The target is a DUF2867 domain-containing protein from Actinomycetes, possibly a single domain of it.

Target sequence: MTPPAAFEDRRTRVVAAPPAELWEVVAGLGGDRGWPGASLAWSVRGALDRLAGGSGHPRRRRDPDRLAPGDPVDSWQVEQVEPGRRLLLRSRMELPGTARLELVVEAAPDGGSRLVQRVSFVPDGRRGAAYWRAVAPLCRLVFGRQLAGIARAAERRAV

Starting minibinder sequence: QSERLSKLERFQARQLRQALDILRAADDGDGEEVAELVAEYFEAMPEFIEEVADDDDEFWEALDQ

Here is the predicted structure of the unmutated complex.
Amino acid sequence: MTPPAAFEDRRTRVVAAPPAELWEVVAGLGGDRGWPGASLAWSVRGALDRLAGGSGHPRRRRDPDRLAPGDPVDSWQVEQVEPGRRLLLRSRMELPGTARLELVVEAAPDGGSRLVQRVSFVPDGRRGAAYWRAVAPLCRLVFGRQLAGIARAAERRAV
Amino acid sequence: QSERLSKLERFQARQLRQALDILRAADDGDGEEVAELVAEYFEAMPEFIEEVADDDDEFWEALDQ
Repeated sequence: MTPPAAFEDRRTRVVAAPPAELWEVVAGLGGDRGWPGASLAWSVRGALDRLAGGSGHPRRRRDPDRLAPGDPVDSWQVEQVEPGRRLLLRSRMELPGTARLELVVEAAPDGGSRLVQRVSFVPDGRRGAAYWRAVAPLCRLVFGRQLAGIARAAERRAV
Repeated sequence: QSERLSKLERFQARQLRQALDILRAADDGDGEEVAELVAEYFEAMPEFIEEVADDDDEFWEALDQ
């Protein structure tokens, strides 16, 4: 069985905070706490809502401190969670494919952390593949700013 | 085929420039400019997606290399 083609973008950032502090930022994403460094993503989402003539996606968290599979995190849904280590989110947006965001917390040798961000998109046919190629430049910037924002939030907590 | 791939590369280069402009406008806090730039970013997408999706198997095989 041949797996579907996927677009993947992986980033790693060194974080000057212990893994536990980094995980607390990851586990608290969305809802009333929001997303660190989200100004670009918020601006883009607002603009897209204007183009569609619709309302924004509501801020959503079931429990502000705990994640469980199936939980909403704003426009995402928890697909898998390994507390202290890994969060896998699947987009709830109606897209011509399936978008996932994975955040992995790893210990670094110096007592700090590495934050691994994996963004993936499995297109629905050629239209989905074309769609992703068209949005990838903007998505790359948005997710890059998100990674940096999460890292900086964790570092502020550790000071 | 080569011309089609170059057209795609040029489109993506334009999209990157537009994305950087959106980033700048967002960092400046100019929500109206962000909305205008995002609208421009997505205005060309339906025609592009249709054109690329309708391309032949040889183009798609080359693209998936």

All structures here are computed models of the target with its binder, so every outcome is a prediction and none is a measurement.

The first mutant of the binder is A53L/A62L. A53, in helix 2, rests against target R126 and R127, while A62 in helix 3 makes no consistent contact. Predicted binding is reduced relative to the starting design, which remains the baseline. The mutant cannot be placed reliably on the target, though one plausible reason is that leucine needs more room than the arginines leave.

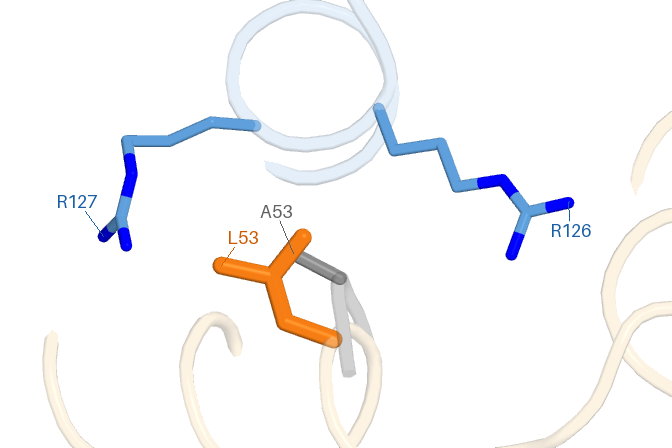
A53L beside target R126 and R127, with the old side chain in gray, the new one in orange and target residues in blue. The close-ups each come from a single predicted structure, whose polar contacts are dashed; the text follows the consensus of the predictions, so the two can differ.

In A26I/E50Y, the helix 1 alanine touches target L40 and the helix 2 glutamate grazes target R127. The modelled interface deteriorates sharply, leaving no dependable binding geometry. Isoleucine may crowd L40, and tyrosine removes a negative charge near an arginine.

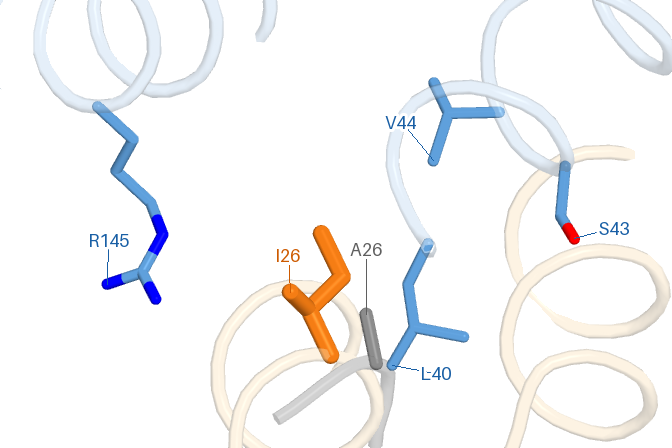
A26I with target L40, S43, V44 and R145.

A35E/Y41A changes helix 2. A35 only brushes target A47 and R50, whereas Y41 lies against target V135 and L138 and hydrogen-bonds to the backbone of A134 and L138. The pair is computed to be highly unfavorable. No clear pose emerges. Alanine can supply neither the ring's packing nor its hydroxyl, a likely cost, although E35 may contribute too.

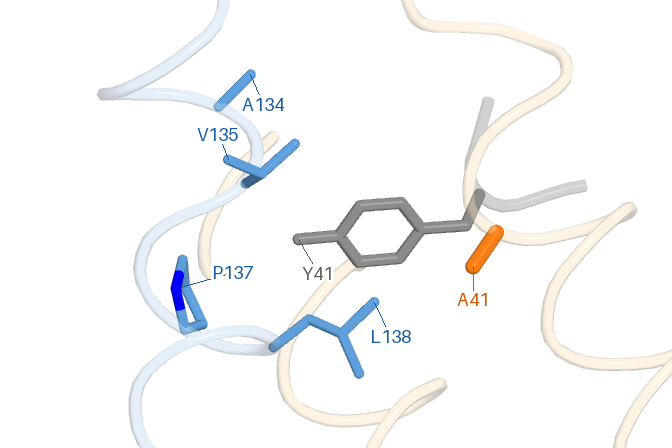
Y41A with target A134, V135, P137 and L138.

Y41E/F42D replaces that tyrosine and its neighbor, which contacts target L48 and V135. This is predicted to destabilize the complex greatly, and the binder's position becomes uncertain. Carboxylates are costly to strip of water, and these nonpolar target side chains probably offer nothing in return.

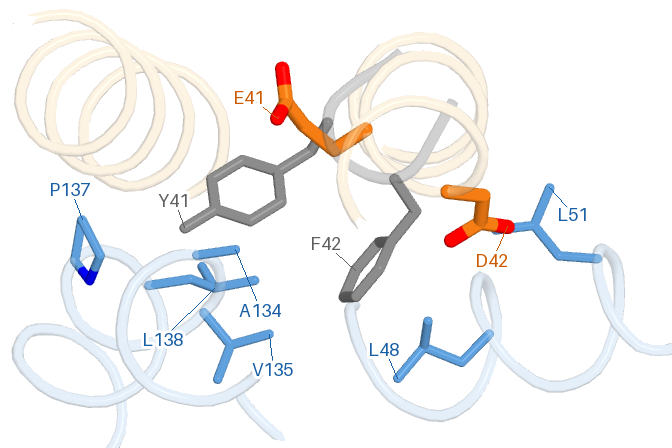
Y41E/F42D overlaid on the baseline pose, with target L48, L51, A134, V135, P137 and L138.

L8Y/D27E alters both ends of helix 1, where L8 just reaches target R133 and D27 forms a salt bridge with target R145. Predicted binding is much improved, and this becomes the baseline. Y8 lies against R133 and hydrogen-bonds to it, E27 keeps the R145 bridge, and binder D64 gains a salt bridge to R133. Tyrosine suits arginine because it offers both a flat surface and a polar tip. Glutamate's extra reach may also help, and the gain cannot be divided between them.

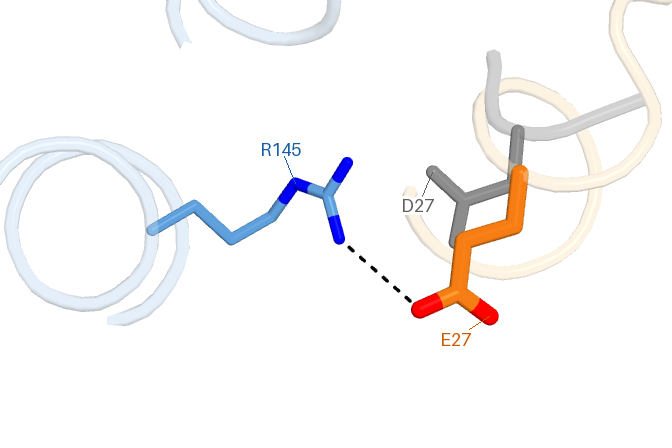
D27E with target R145.

Next comes Q15M/I49V/E50V/V52E. Q15 in helix 1 hydrogen-bonds to the backbone of target A134. In helix 2, I49 contacts target R127, A130 and Y131, E50 now pairs with R127, and V52 touches A130. The result is computed to be very unfavorable, with no trustworthy pose. Possible costs include methionine's inability to donate a side-chain hydrogen bond, the lost acid at 50 and a new charge facing nonpolar A130.

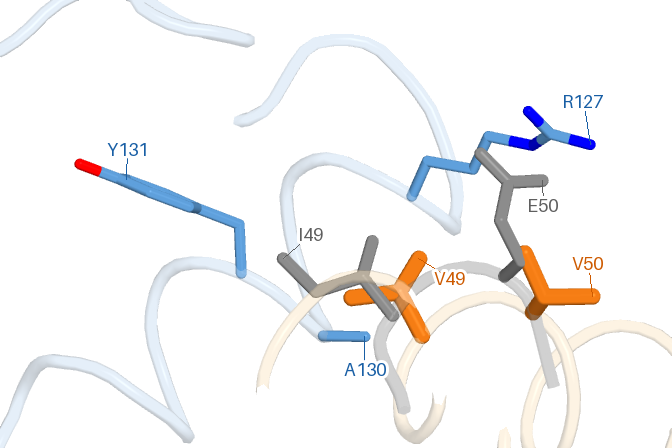
I49V and E50V with target R127, A130 and Y131.

L20F/L23Y/E27Y/W60D involves the helix 1 leucines that meet target L141, with L23 also reaching R145. It also replaces the acid paired with R145 and the helix 3 tryptophan covering target R126, A129 and A130. Predicted binding drops steeply. The model finds no settled arrangement, perhaps because helix 1 trades a salt bridge for added bulk while helix 3 loses a broad packing surface.

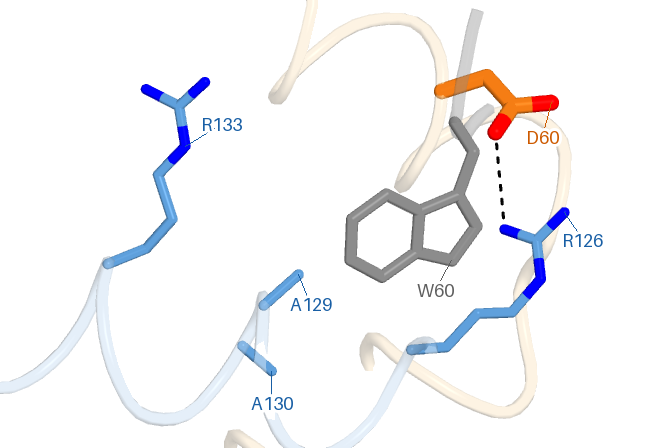
W60D with target R126, A129, A130 and R133.

R4F/L23I pairs a helix 1 position that has no regular target contact with the leucine against target L141 and R145. The modelled interface deteriorates badly. F4 stays clear of the target, and I23 keeps L141 while exchanging R145 for L40. That modest shift does not explain so large a loss, and swapping a charge for a phenylalanine away from the interface could equally be responsible.

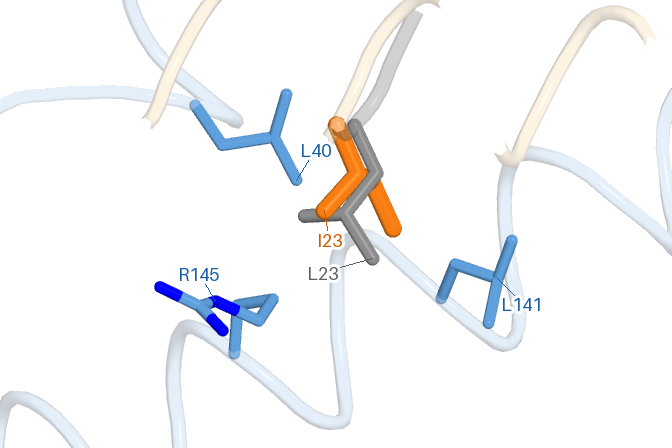
L23I with target L40, L141 and R145.

E27D/V38K shortens the acid bridging to target R145 and replaces a helix 2 valine nestled against target V44, A47 and L48. The combination is predicted to destabilize the complex. D27 keeps the bridge, but K38 gives up the nonpolar contacts and hydrogen-bonds to target S43. Binder V34, A39 and F11 lose contacts while F42 and Q15 gain some. Lysine probably fits this hydrophobic patch poorly, though the shorter acid may share the blame.

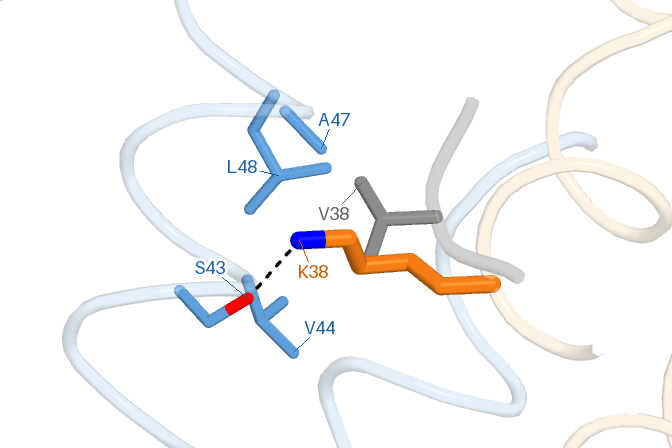
V38K with target S43, V44, A47 and L48.

In Q12E/A53I, the helix 1 glutamine hydrogen-bonds to the backbone of target R133, and the alanine sits by target R126 and R127. Predicted binding is greatly reduced. E12 loses its bond and merely skims target P137, as might be expected when an amide becomes a carboxylate that cannot donate to a carbonyl. I53 still touches both arginines, but the bonds from binder Y8 to R133 and from the binder D55 backbone to R126 disappear. Its bulk may be nudging the adjacent loop away.

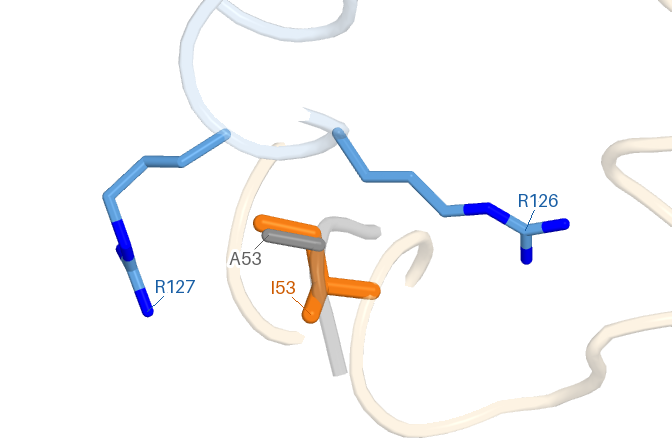
A53I with target R126 and R127.

Q15R/E61Y changes the glutamine bonded to the backbone of target A134 and a helix 3 glutamate with no lasting target contact. The modelled interface improves, so both substitutions join the baseline. R15 preserves the backbone bond, Y61 stays off the target, and binder F11 and L16 lose their packing against A134 and P137, respectively. The contacts do not account for the gain, although arginine, unlike the earlier methionine, remains a hydrogen-bond donor.

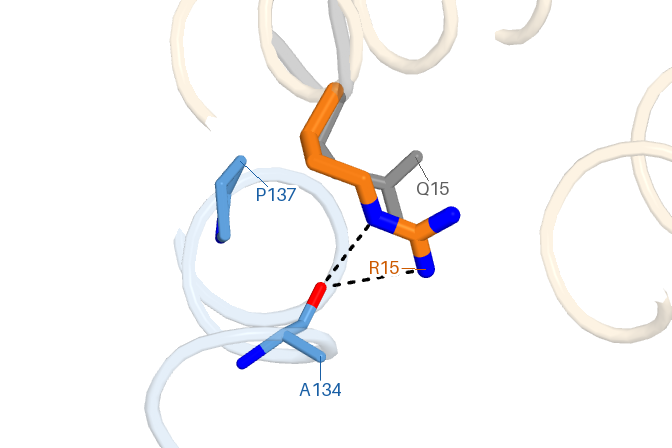
Q15R with target A134 and P137.

L20F/E27G/I49H/L63M spans all three helices. L20 touches target L141, E27 pairs with R145, I49 meets R127, A130 and Y131, and L63 leans on R133. This set is computed to be strongly unfavorable and yields no credible pose. Glycine removes a salt bridge and tends to weaken helices, while histidine brings polarity to a packing site, so several causes are plausible.

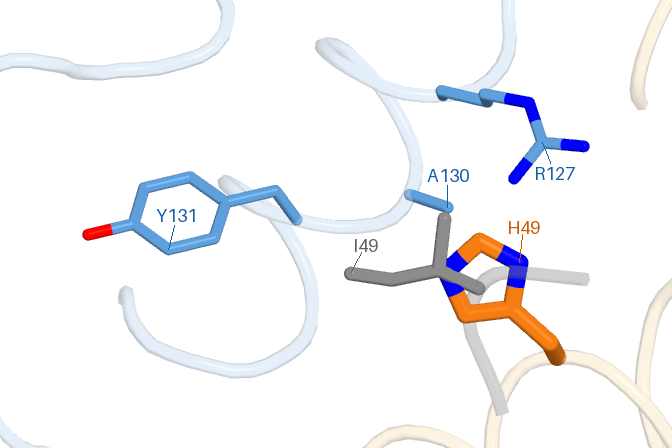
I49H with target R127, A130 and Y131.

A19Y/L20F/A26P/A53I replaces A19, which lies against target P137 and L138, along with the residues facing target L141, L40 and the R126/R127 pair. Predicted binding falls a long way, and the binder's placement is unresolved. Larger side chains may not fit where alanines allowed a close approach, and proline could distort helix 1.

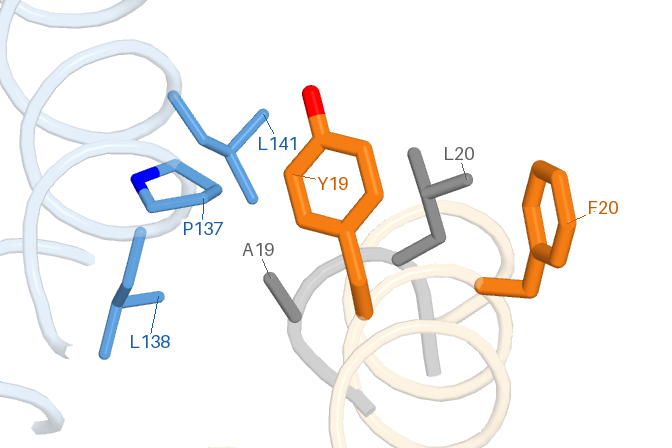
A19Y and L20F with target P137, L138 and L141.

A26V/Y41W/V52I/A53I enlarges the side chains facing target L40, L138, A130 and R126/R127, respectively, including the tyrosine bonded to the backbone of A134 and L138. The modelled interface deteriorates severely. Without a reliable structure, crowding is only a guess. Tryptophan also lacks tyrosine's hydroxyl, so being aromatic may not be enough at 41.

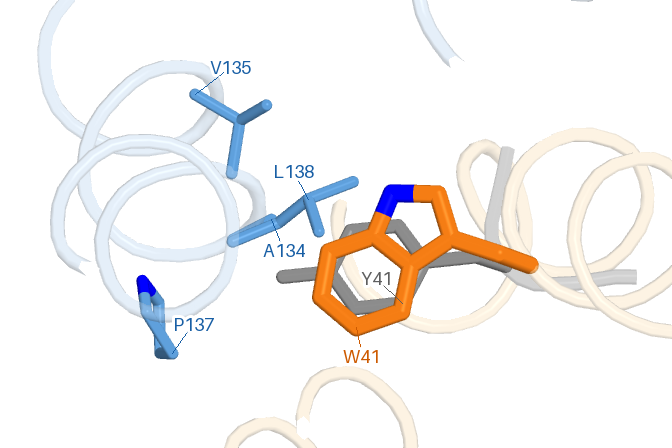
Y41W with target A134, V135, P137 and L138.

With A19Y/I22L/M45T/F48Y, the affected helix 1 residues both touch target L138, and A19 also meets P137. In helix 2, M45 contacts target Y131, A134 and V135, and F48 contacts A134. A large destabilization of the complex is predicted, and no convincing pose remains. Y19 may again be too big, while the hydroxyls at 45 and 48 could be unwelcome against a mostly nonpolar surface.

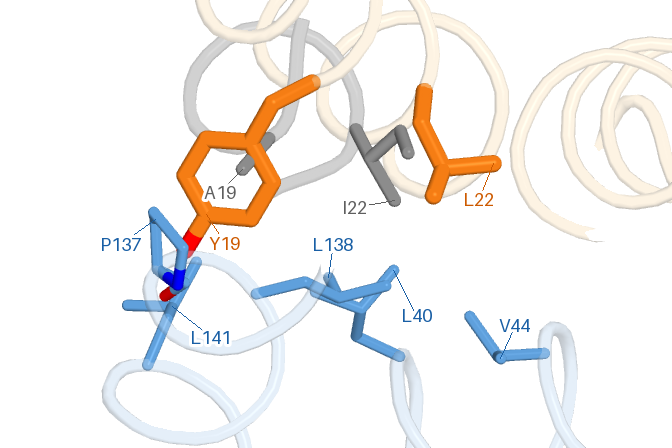
A19Y and I22L with target L40, V44, P137, L138 and L141.

In L16E/L23I/V38L/M45V, L16 starts in only glancing contact with target P137. L23 meets target L141 and R145, V38 meets V44 and A47, and M45 meets Y131, A134 and V135. Predicted binding is improved, and all four substitutions carry into the baseline. E16 rests against P137 and forms a new salt bridge with target R140. I23 adds L40 and L138 to the leucine's contacts, while L38 retains only A47 and V45 keeps Y131 and A134. Elsewhere, binder F11, Y41 and F48 gain packing, and V52 and A53 lose some.

The new charge pair and broader packing at 23 are plausible reasons, though neither is tested alone. L23I also appeared in the unfavorable R4F mutant, so either its effect depends on context or R4F caused that loss.

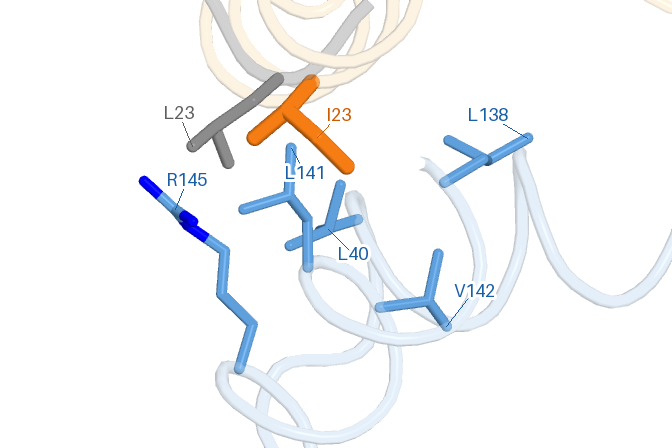
L23I with target L40, L138, L141, V142 and R145.

G31F/A62L alters residues in helices 2 and 3 that have no stable contact with the target. Predicted binding is essentially unchanged, and the baseline stays. F31 reaches target S43, L62 makes no regular contact, and binder Y41 loses its contact with target V135. A small polar serine probably has little to offer a phenyl ring. The apparent tolerance of A62L here also points toward A53L as the problem in the first mutant.

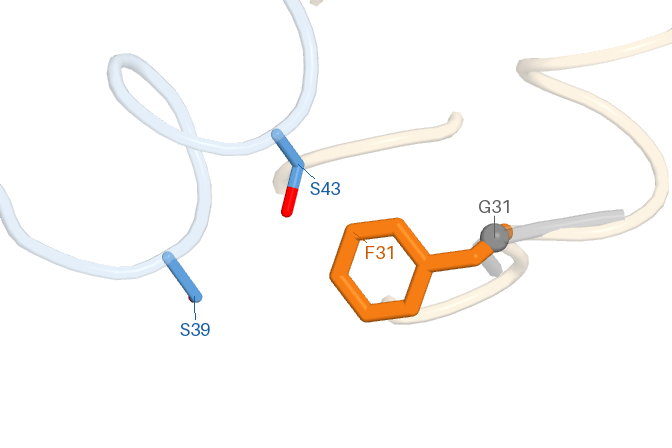
G31F with target S39 and S43.

F48V/V52A shrinks two helix 2 residues: F48 covers target A130 and A134, and V52 lightly touches A130. It is computed to be far less favorable than the baseline. V48 keeps only A134, and A52 remains marginal. Binder V45 loses A134, I49 loses A130, and Y8 loses its hydrogen bond to target R133. The target's alanines contribute little bulk, so the binder probably has to fill this space itself.

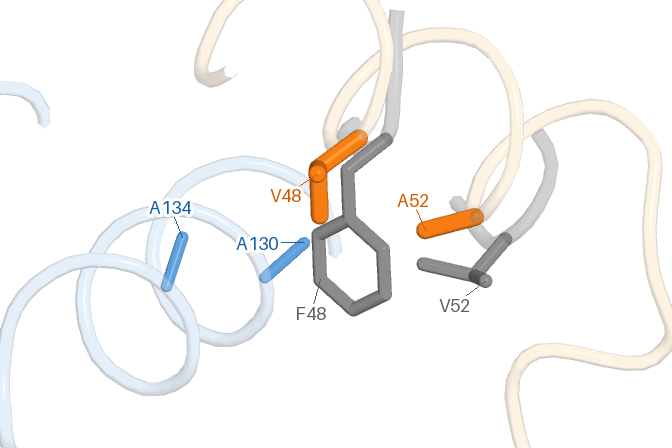
F48V and V52A with target A130 and A134.

The best design overall is L8Y/Q15R/L16E/L23I/D27E/V38L/M45V/E61Y, with a confidently modelled interface and much better predicted binding than the starting design.

Final sequence: QSERLSKYERFQARRERQALDIIRAAEDGDGEEVAELLAEYFEAVPEFIEEVADDDDEFWYALDQ

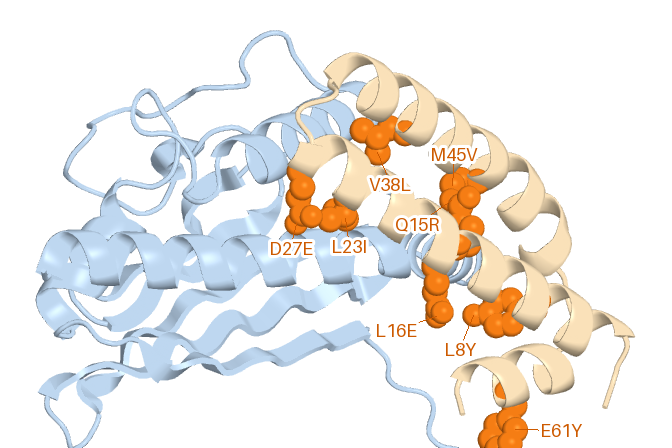
The final complex, with the target in pale blue, the binder in pale orange and side chains that differ from the start as orange spheres.

For this target, the predictions favor a hydrophobic center bordered by partners for its arginines. Since every mutant combines substitutions, the individual preferences are inferences. Binder L20, I22 and I23 supply aliphatic packing against target L40, L138 and L141, while L38 and F42 cover target A47, L48, L51 and V135. Around target A130, Y131 and A134, the favored residues are a nonpolar one at 45, isoleucine at 49 and the large F48 ring. Binder Y41, Q12 and R15 provide hydrogen bonds to the target backbone, with Y41 also packing against L138.

At the edges, the models favor acids at binder positions 16, 27, 50, 57 and 64, pairing with target R140, R145, R127, R126 and R133, respectively. Binder Y8 adds a ring and hydroxyl at R133, and W60 provides a broad surface beside R126. The changes to avoid, going by these predictions, are enlarging the binder's alanines at 19, 26 and 53, putting charge at 38, 41 or 42, shrinking F48, and removing the hydrogen-bonding groups that engage the target backbone.